The target was an SCP2 sterol-binding domain-containing protein from an Acidimicrobiia bacterium.

Target sequence: MAVQFLSQEYVAAAQEALDGHAGFQGAIADKELALQFKVTEMPDGGDLAYYVNIADGAAAVGLGELEGSDVTVTNSYDTAVGISKGDLNTQMAFMTGKLKVSGEMAKLMLNIAAITELTNAMSGIETEY

Starting antibody Fv, numbered sequentially along each chain: VH: EVQLVESGGGLVQPGGSLRLSCAASGFTISDYNMHWVRQAPGKGLEWVGLIRPDDDLTIYDPKFQDRATISADNSKNTAYLQMNSLRAEDTAVYYCARLSLDPDHYWGQGTLVTVSS VL: DIQMTQSPSSLSASVGDRVTITCRASRDGYNNINWYQQKPGKAPKVLIYYASNLAEGVPSRFSGSGSGTDYTLTISSLQPEDFATYYCLQFGFVSATFGQGTKVEIK

A model of the two together, with the target as the first chain:
């Protein structure tokens, strides 16, 4: 059953997808990263925040803002949809400024494998836009 | 016409520093990620890092994290690479480039840095 | 961090031969692979972008293929001007990694 993109149901599906993804689980086993996502220009005109908190061999996905996030990834709703559908390459979005990254870059680099696998695991979620 | 021109190379003593420039024309550097790549004599290409000049985001290969600083001056349409604590193995041609996954790829001609022991 | 293993490190071939150069990523490369040609004393020149797209002005004897961890540059009929070193480049999320290069020598 498809879930609405960036809904509470989507976040629940994301949690299950990450928990069940062997590549992602292997990539986070000895890592820590508090990853904040900010999506701007939502269809309702506001912004949405969600996070992936990697610690203690696990990842927790939730709506809202983390206190003390390490890295923030910011993009518009349209960019997020394009990436989620596979219509927009994530590296291209970064290269053209559609996807902005800020925070502790050295810590991000130590977790690059986890970021890559996060995208893979999330791409399997049956999503409605 | 897009051009990237590196400058600032030359002879440097071990332990020294130097600053390389990459002057761009034909596009606005603040719209793109600008990369630094080096190549030691007879060796392969090695990625050093990048800058996104519109927000000064810098990313480095961990090998260079402690000794390299990439910056940009948008008013001069120029990116910079500062290298410190230079060693003989830092002898290389240094390139700046606008790299992407689309067809628009541009490289400078390179500037030679020689670190003599 | 992703590692790119390029093979062979060098090869010799005759004009007209089919030449195949490979890059293997330590994990899925997501087709975020470019191929470059570099002649002595010159900057690299893009041949193939995004795994399989031929760059403007590049002869059609060059092609790119592959997915996942394995990517290939093919020269269908080697020409004298193809004497050069070839590199793959993989883009990670915010980083980039070159293969170590393949020197192609004409017999």
């Amino acid at each position: 059953m498809a879930v609405q993109f960036l809904s509470q149901e989507y976040v629940a599906a994301a949690q299950e997808a990450l928990d069940g993804h062997a590549g992602f689980q292997g990539a986070i086993a000895d890592k820590e990263l508090a990853l904040q996502f900010k999506v701007t220009e939502m269809p309702d005109g506001g912004d949405l925040a969600y996070y992936v908190n990697i610690a203690d061999g696990a990842a927790a996905v939730g709506l809202g803002e983390l206190e003390g996030s390490d890295v923030t990834v910011t993009n518009s709703y349209d960019t997020a949809v394009g990436i989620s559908k596979g219509d927009l390459n994530t590296q291209m979005a970064f290269m053209t400024g559609k996807l902005k990254v800020s925070g502790e870059m050295a810590k991000l680099m130590l977790n690059i494998a986890a970021i890559t696998e996060l995208t893979n695991a999330m791409s399997g979620i049956e999503t409605e836009y | 016409e897009v051009q990237l021109v590196e400058s600032g190379g030359g002879l440097v003593q071990p332990g020294g520093s130097l600053r390389l420039s990459c002057a761009a024309s034909g596009f606005t550097i603040s719209d793109y990620n600008m990369h630094w790549v080096r190549q030691a004599p007879g060796k392969g290409l090695e990625w050093v890092g990048l800058i996104r000049p519109d927000d000064d985001l810098t990313i480095y290969d961990p090998k260079f994290q402690d000794r390299a600083t990439i910056s940009a001056d948008n008013s001069k349409n120029t990116a910079y690479l500062q290298m410190n604590s230079l060693r003989a193995e830092d002898t290389a041609v240094y390139y700046c480039a606008r790299l992407s996954l689309d067809p628009d790829h541009y490289w400078g001609q390179g500037t030679l840095v020689t670190v003599s022991s | 961090d992703i590692q790119m293993t390029q093979s062979p490190s060098s090869l010799s071939a005759s004009v007209g031969d089919r030449v195949t150069i490979t890059c293997r990523a330590s994990r899925d490369g997501y087709n975020n692979i470019n191929w470059y040609q570099q002649k002595p004393g010159k900057a690299p020149k893009v041949l193939i972008y995004y795994a399989s797209n031929l760059a403007e002005g590049v002869p059609s004897r060059f092609s790119g293929s592959g997915s996942g961890t394995d990517y290939t540059l093919t020269i269908s009929s080697l020409q004298p001007e193809d004497f050069a070193t070839y590199y793959c480049l993989q883009f990670g999320f915010v980083s980039a990694t070159f293969g170590q290069g393949t020197k192609v020598e004409i017999k």

All structures and binding outcomes here were computed predictions, not measurements.

Round 1. After the mutation of heavy-chain arginine 52 to tyrosine, the binder showed a large loss in predicted affinity relative to the starting baseline. In CDR-H2, Arg52 had lain against target Phe94 and hydrogen-bonded to the backbone of target Phe94 and Leu99, despite the like charge of target Lys100 nearby. The variant could not be placed reliably, perhaps because a rigid ring cannot reproduce arginine's flexible reach and multiple hydrogen-bond donors.

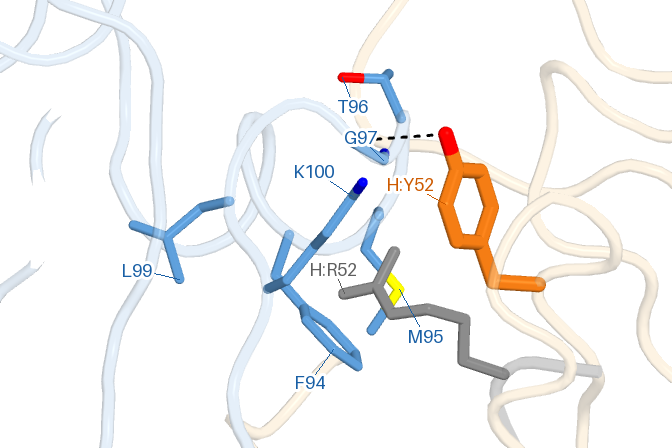
Heavy-chain arginine 52 (gray) to tyrosine (orange), with target residues including Phe94, Leu99 and Lys100 in blue. Dashes in these pictures mark polar contacts in a single prediction; the text counts only contacts that most of the models share.

Round 2. Swapped into the baseline, heavy-chain leucine 57 to proline severely impaired predicted binding. This CDR-H2 leucine had rested against target Phe94 and Met105, and no convincing complex emerged with proline. The shorter residue probably covered that hydrophobic patch poorly and may have distorted the backbone.

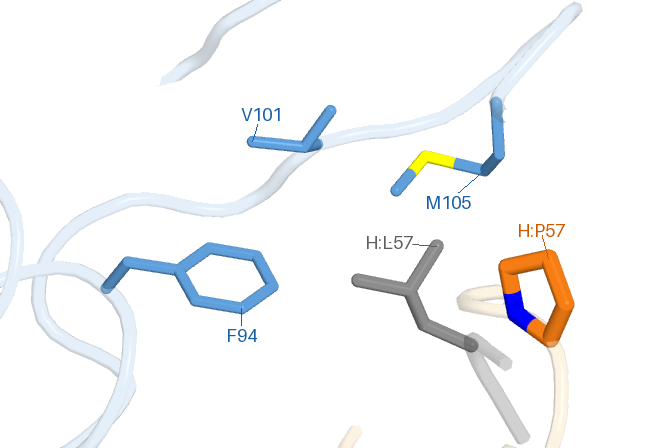
Heavy-chain leucine 57 to proline, with target Phe94, Val101 and Met105.

Round 3. The effect of heavy-chain serine 100 to threonine on predicted binding was an improvement over the baseline. Both residues only grazed target Met95 from CDR-H3, and light-chain Phe91 lost its contact with target Gln91, so the contacts did not explain the gain. Threonine's branched side chain may have steadied the loop. The mutation was carried forward.

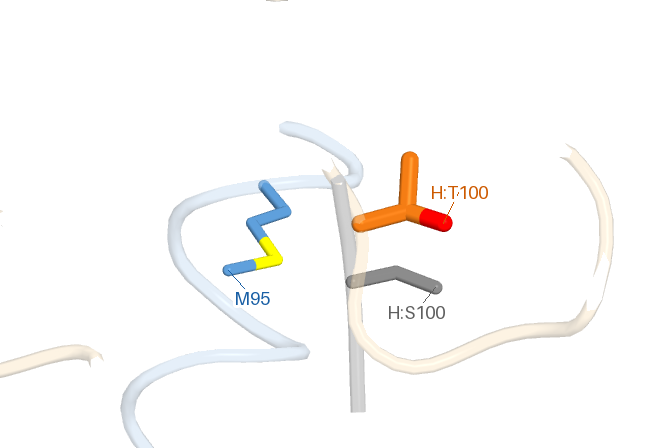
Heavy-chain serine 100 to threonine, with target Met95.

Round 4. Carrying heavy-chain arginine 52 to tyrosine and aspartate 55 to glycine, the binder was predicted to attach far less firmly than the baseline. Arg52 had hydrogen-bonded to the backbone of target Phe94, while its CDR-H2 neighbour Asp55 had just brushed target Lys100. The variant found no dependable binding position. Glycine thus failed to rescue the tyrosine, though its own effect was not isolated.

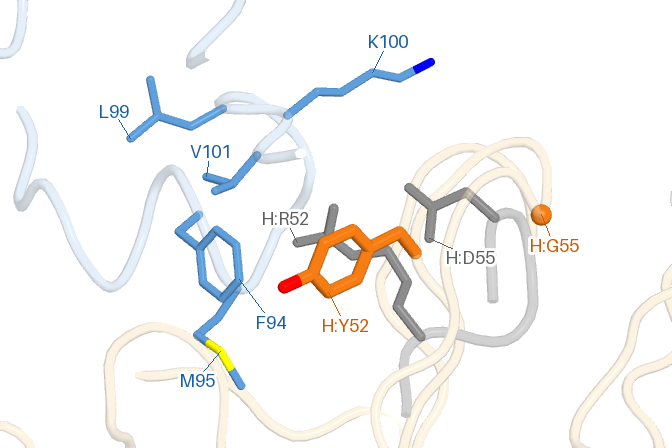
Heavy-chain arginine 52 to tyrosine and aspartate 55 to glycine, with target Phe94, Met95 and Lys100.

Round 5. Heavy-chain aspartate 54 to tyrosine, applied to the baseline, yielded a much looser predicted binder. Asp54 in CDR-H2 had formed a salt bridge with target Lys100, and the complex became uncertain without it. Removing the negative charge plausibly left that lysine poorly compensated beside heavy-chain Arg52.

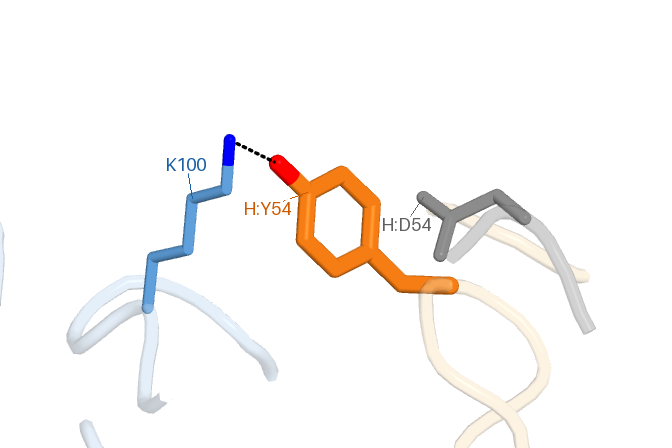
Heavy-chain aspartate 54 to tyrosine, with target Lys100.

Round 6. After heavy-chain leucine 57 was changed to glutamate, predicted affinity fell far below the baseline. No trustworthy arrangement replaced leucine's packing against target Phe94 and Met105. Burying a carboxylate is costly, and together with the proline result this suggested a need for a sizeable nonpolar side chain.

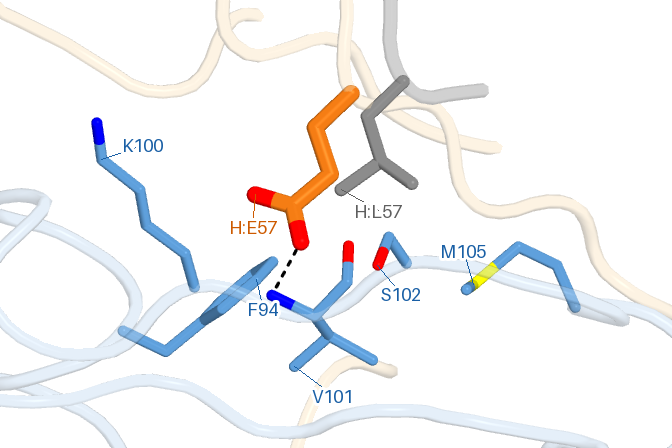
Heavy-chain leucine 57 to glutamate, with target Phe94, Lys100 and Met105.

Round 7. Introduced together into the baseline, light-chain asparagine 32 to leucine and valine 94 to leucine sharply impaired modelled binding. Asn32 in CDR-L1 had hydrogen-bonded to target Asn89 and Gln91, while Val94 in CDR-L3 had nestled against target Phe94 and Leu108. The new contacts could not be assigned with confidence. Lost hydrogen bonds, crowding by the larger residue at light-chain position 94, or both could have been responsible.

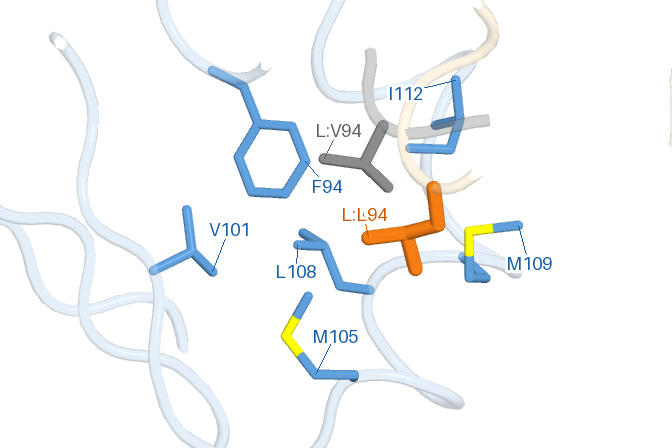
Light-chain valine 94 to leucine, with target Phe94, Leu108 and Met109.

Round 8. Judged against the baseline, the effect of heavy-chain leucine 101 to tryptophan was a large reduction in computed binding. This CDR-H3 leucine had leaned on target Met92 and Met95, whereas the variant had no well-defined placement. Since tryptophan is also hydrophobic, its bulk and flat shape were the likelier problem.

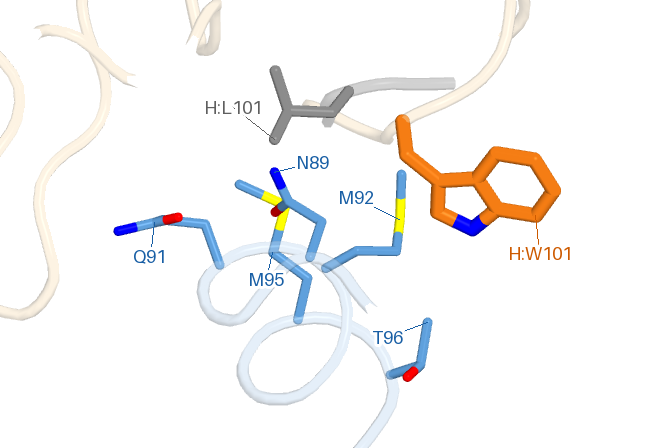
Heavy-chain leucine 101 to tryptophan, laid onto the earlier design's pose, with target Gln91, Met92 and Met95.

Round 9. With light-chain isoleucine 33 to valine and alanine 55 to glutamine, the binder was expected to attach more firmly than the baseline. Neither position, in CDR-L1 and CDR-L2 respectively, touched the target consistently before or after. Elsewhere, light-chain Ile2 gained packing on target Ile112 as light-chain Phe93 lost it, light-chain Arg27 reached target Glu117, and heavy-chain Arg52 lost its hydrogen bond to target Phe94. The benefit appeared indirect and could not be credited to either mutation alone. Both joined the baseline.

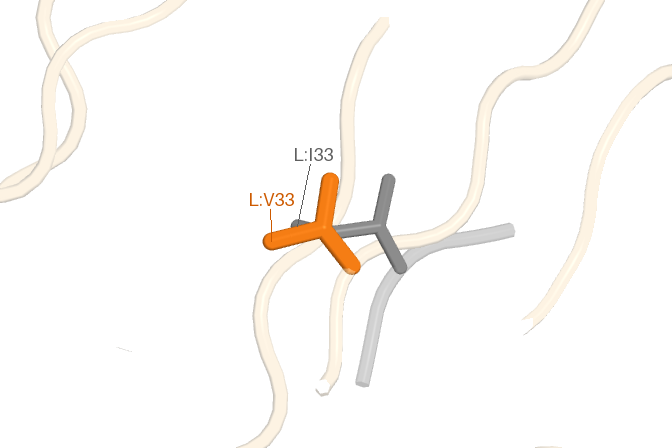
Light-chain isoleucine 33 to valine, with no target residue close enough to draw.

Round 10. Applied to the baseline, light-chain serine 95 to alanine yielded a looser predicted binder. Both residues sat against target Met109 from CDR-L3, so the contacts left the loss unexplained. The serine hydroxyl may have helped support the loop's shape.

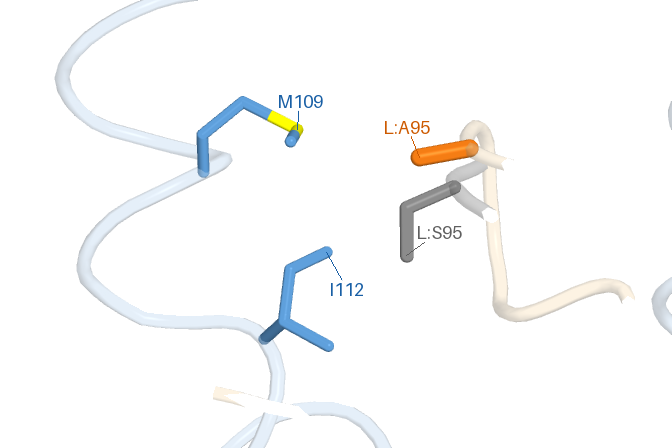
Light-chain serine 95 to alanine, with target Met109 and Ile112.

Round 11. After light-chain valine 94 to leucine alone, the binder showed a large loss in predicted affinity against the baseline. Valine had fitted against target Phe94 and Leu108, but leucine gave no credible complex, suggesting little room for a longer, differently branched side chain. This mutation could have sufficed for the loss in round 7, leaving the effect of replacing light-chain Asn32 unresolved.

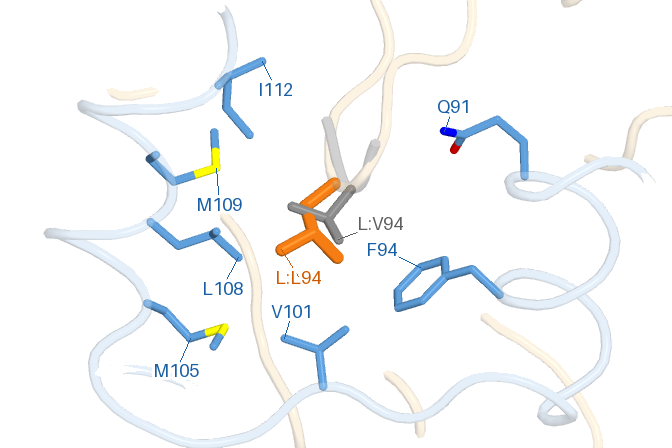
Light-chain valine 94 to leucine, with target Gln91, Phe94 and Leu108.

Round 12. Swapped into the baseline, light-chain phenylalanine 93 to isoleucine and valine 94 to methionine greatly impaired predicted binding. Phe93 in CDR-L3 had lodged among target Thr90, Leu99, Val101, Leu108 and Ile115, next to the valine's contacts with target Phe94 and Leu108. The variant's binding geometry was unresolved. Isoleucine may have underfilled one site while methionine crowded the other, but their effects were not separated.

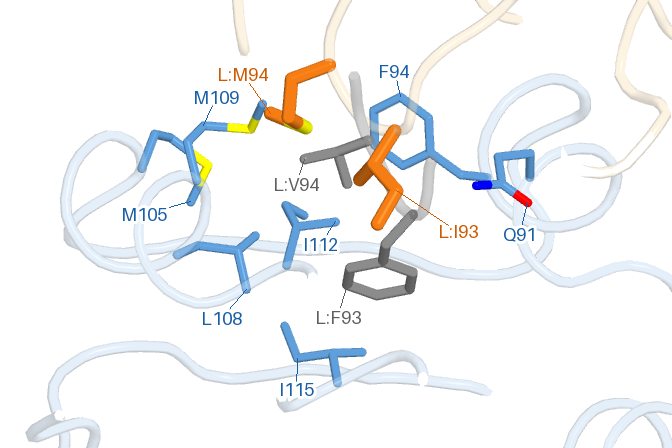
Light-chain phenylalanine 93 to isoleucine and valine 94 to methionine, with target Phe94, Leu108 and Ile115.

Round 13. The effect of light-chain glycine 92 to proline on computed binding was an improvement over the baseline. Glycine's backbone hydrogen bond to target Gln91 gave way to glancing contacts with target Gln91, Ile112 and Thr116. Light-chain Arg27 gained a hydrogen bond to the backbone of target Gly23, light-chain Tyr30 gained packing on target Thr116, and light-chain Ile2 shifted from target Ile112 to Ala113. Proline may have stiffened CDR-L3 in a shape that suited these neighbours. The mutation was kept.

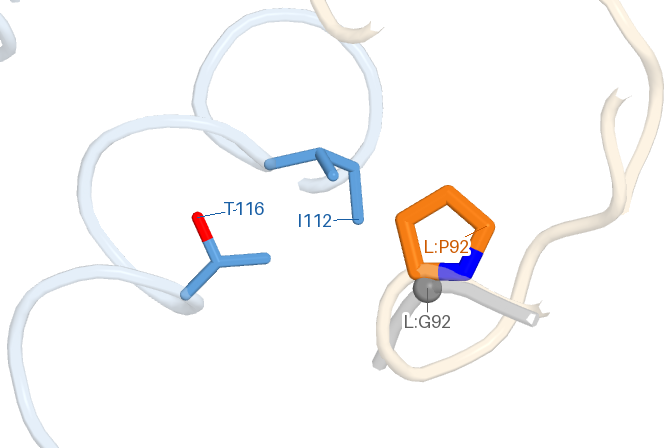
Light-chain glycine 92 to proline, with target Ile112 and Thr116.

Round 14. Carrying heavy-chain arginine 52 to methionine, the binder was predicted to attach far less firmly than the baseline. Arg52 had by now hydrogen-bonded to the backbone of target Met95, whereas methionine made no lasting contact. Light-chain Arg27 and Tyr30 also lost hydrogen bonds to the backbone of target Gly23 and Thr116, respectively, and that tyrosine stopped packing on target Asn120. As in round 1, arginine's long polar reach seemed to outweigh any repulsion from target Lys100.

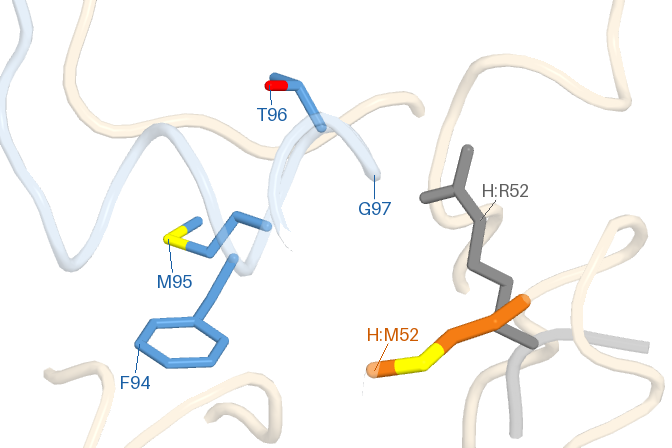
Heavy-chain arginine 52 to methionine, with target Phe94, Met95, Thr96 and Gly97.

The best design came from round 13. It combined heavy-chain serine 100 to threonine with light-chain isoleucine 33 to valine, alanine 55 to glutamine and glycine 92 to proline. Its interface was confidently modelled, and its predicted binding was far better than at the start.

Final sequence: VH: EVQLVESGGGLVQPGGSLRLSCAASGFTISDYNMHWVRQAPGKGLEWVGLIRPDDDLTIYDPKFQDRATISADNSKNTAYLQMNSLRAEDTAVYYCARLTLDPDHYWGQGTLVTVSS VL: DIQMTQSPSSLSASVGDRVTITCRASRDGYNNVNWYQQKPGKAPKVLIYYASNLQEGVPSRFSGSGSGTDYTLTISSLQPEDFATYYCLQFPFVSATFGQGTKVEIK

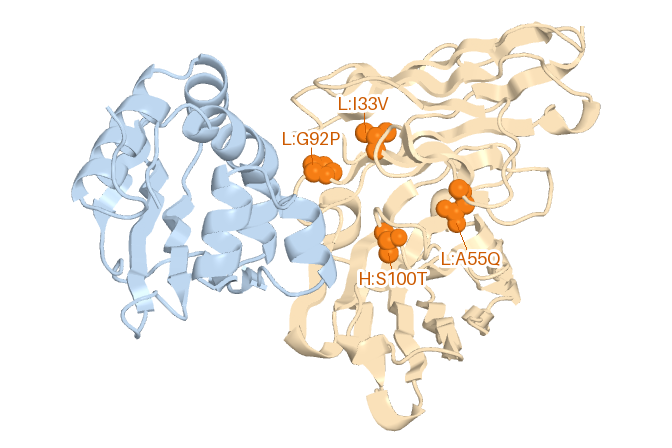
The whole final complex, with the target pale blue, the binder pale orange and side chains that differ from the start as orange spheres.

The predictions favored a closely fitted hydrophobic core against this largely helical site. On the light chain, that meant aromatic Phe93 among target Leu99, Val101, Leu108 and Ile115, compact Val94 against target Phe94 and Leu108, and Ser95 rather than alanine beside target Met109. On the heavy chain, it meant aliphatic Leu57 on target Phe94 and Met105, and Leu101 on target Met92 and Met95.

Around that core, they favored heavy-chain Arg52 reaching the target backbone, with acidic residues near target Lys100. Heavy-chain Asp54 made that salt bridge initially, and Asp55 made it in the final design. Light-chain Arg27, Tyr30 and Asn32 added polar contacts with target Glu117, Asn120 and Asn89, respectively, though none was tested alone.

The predictions disfavored enlarging the core side chains, putting proline or a negative charge at heavy-chain position 57, and trading heavy-chain Arg52 or Asp54 for large neutral residues. They favored keeping the main contacts and adjusting nearby loop positions that touched the target lightly or not at all.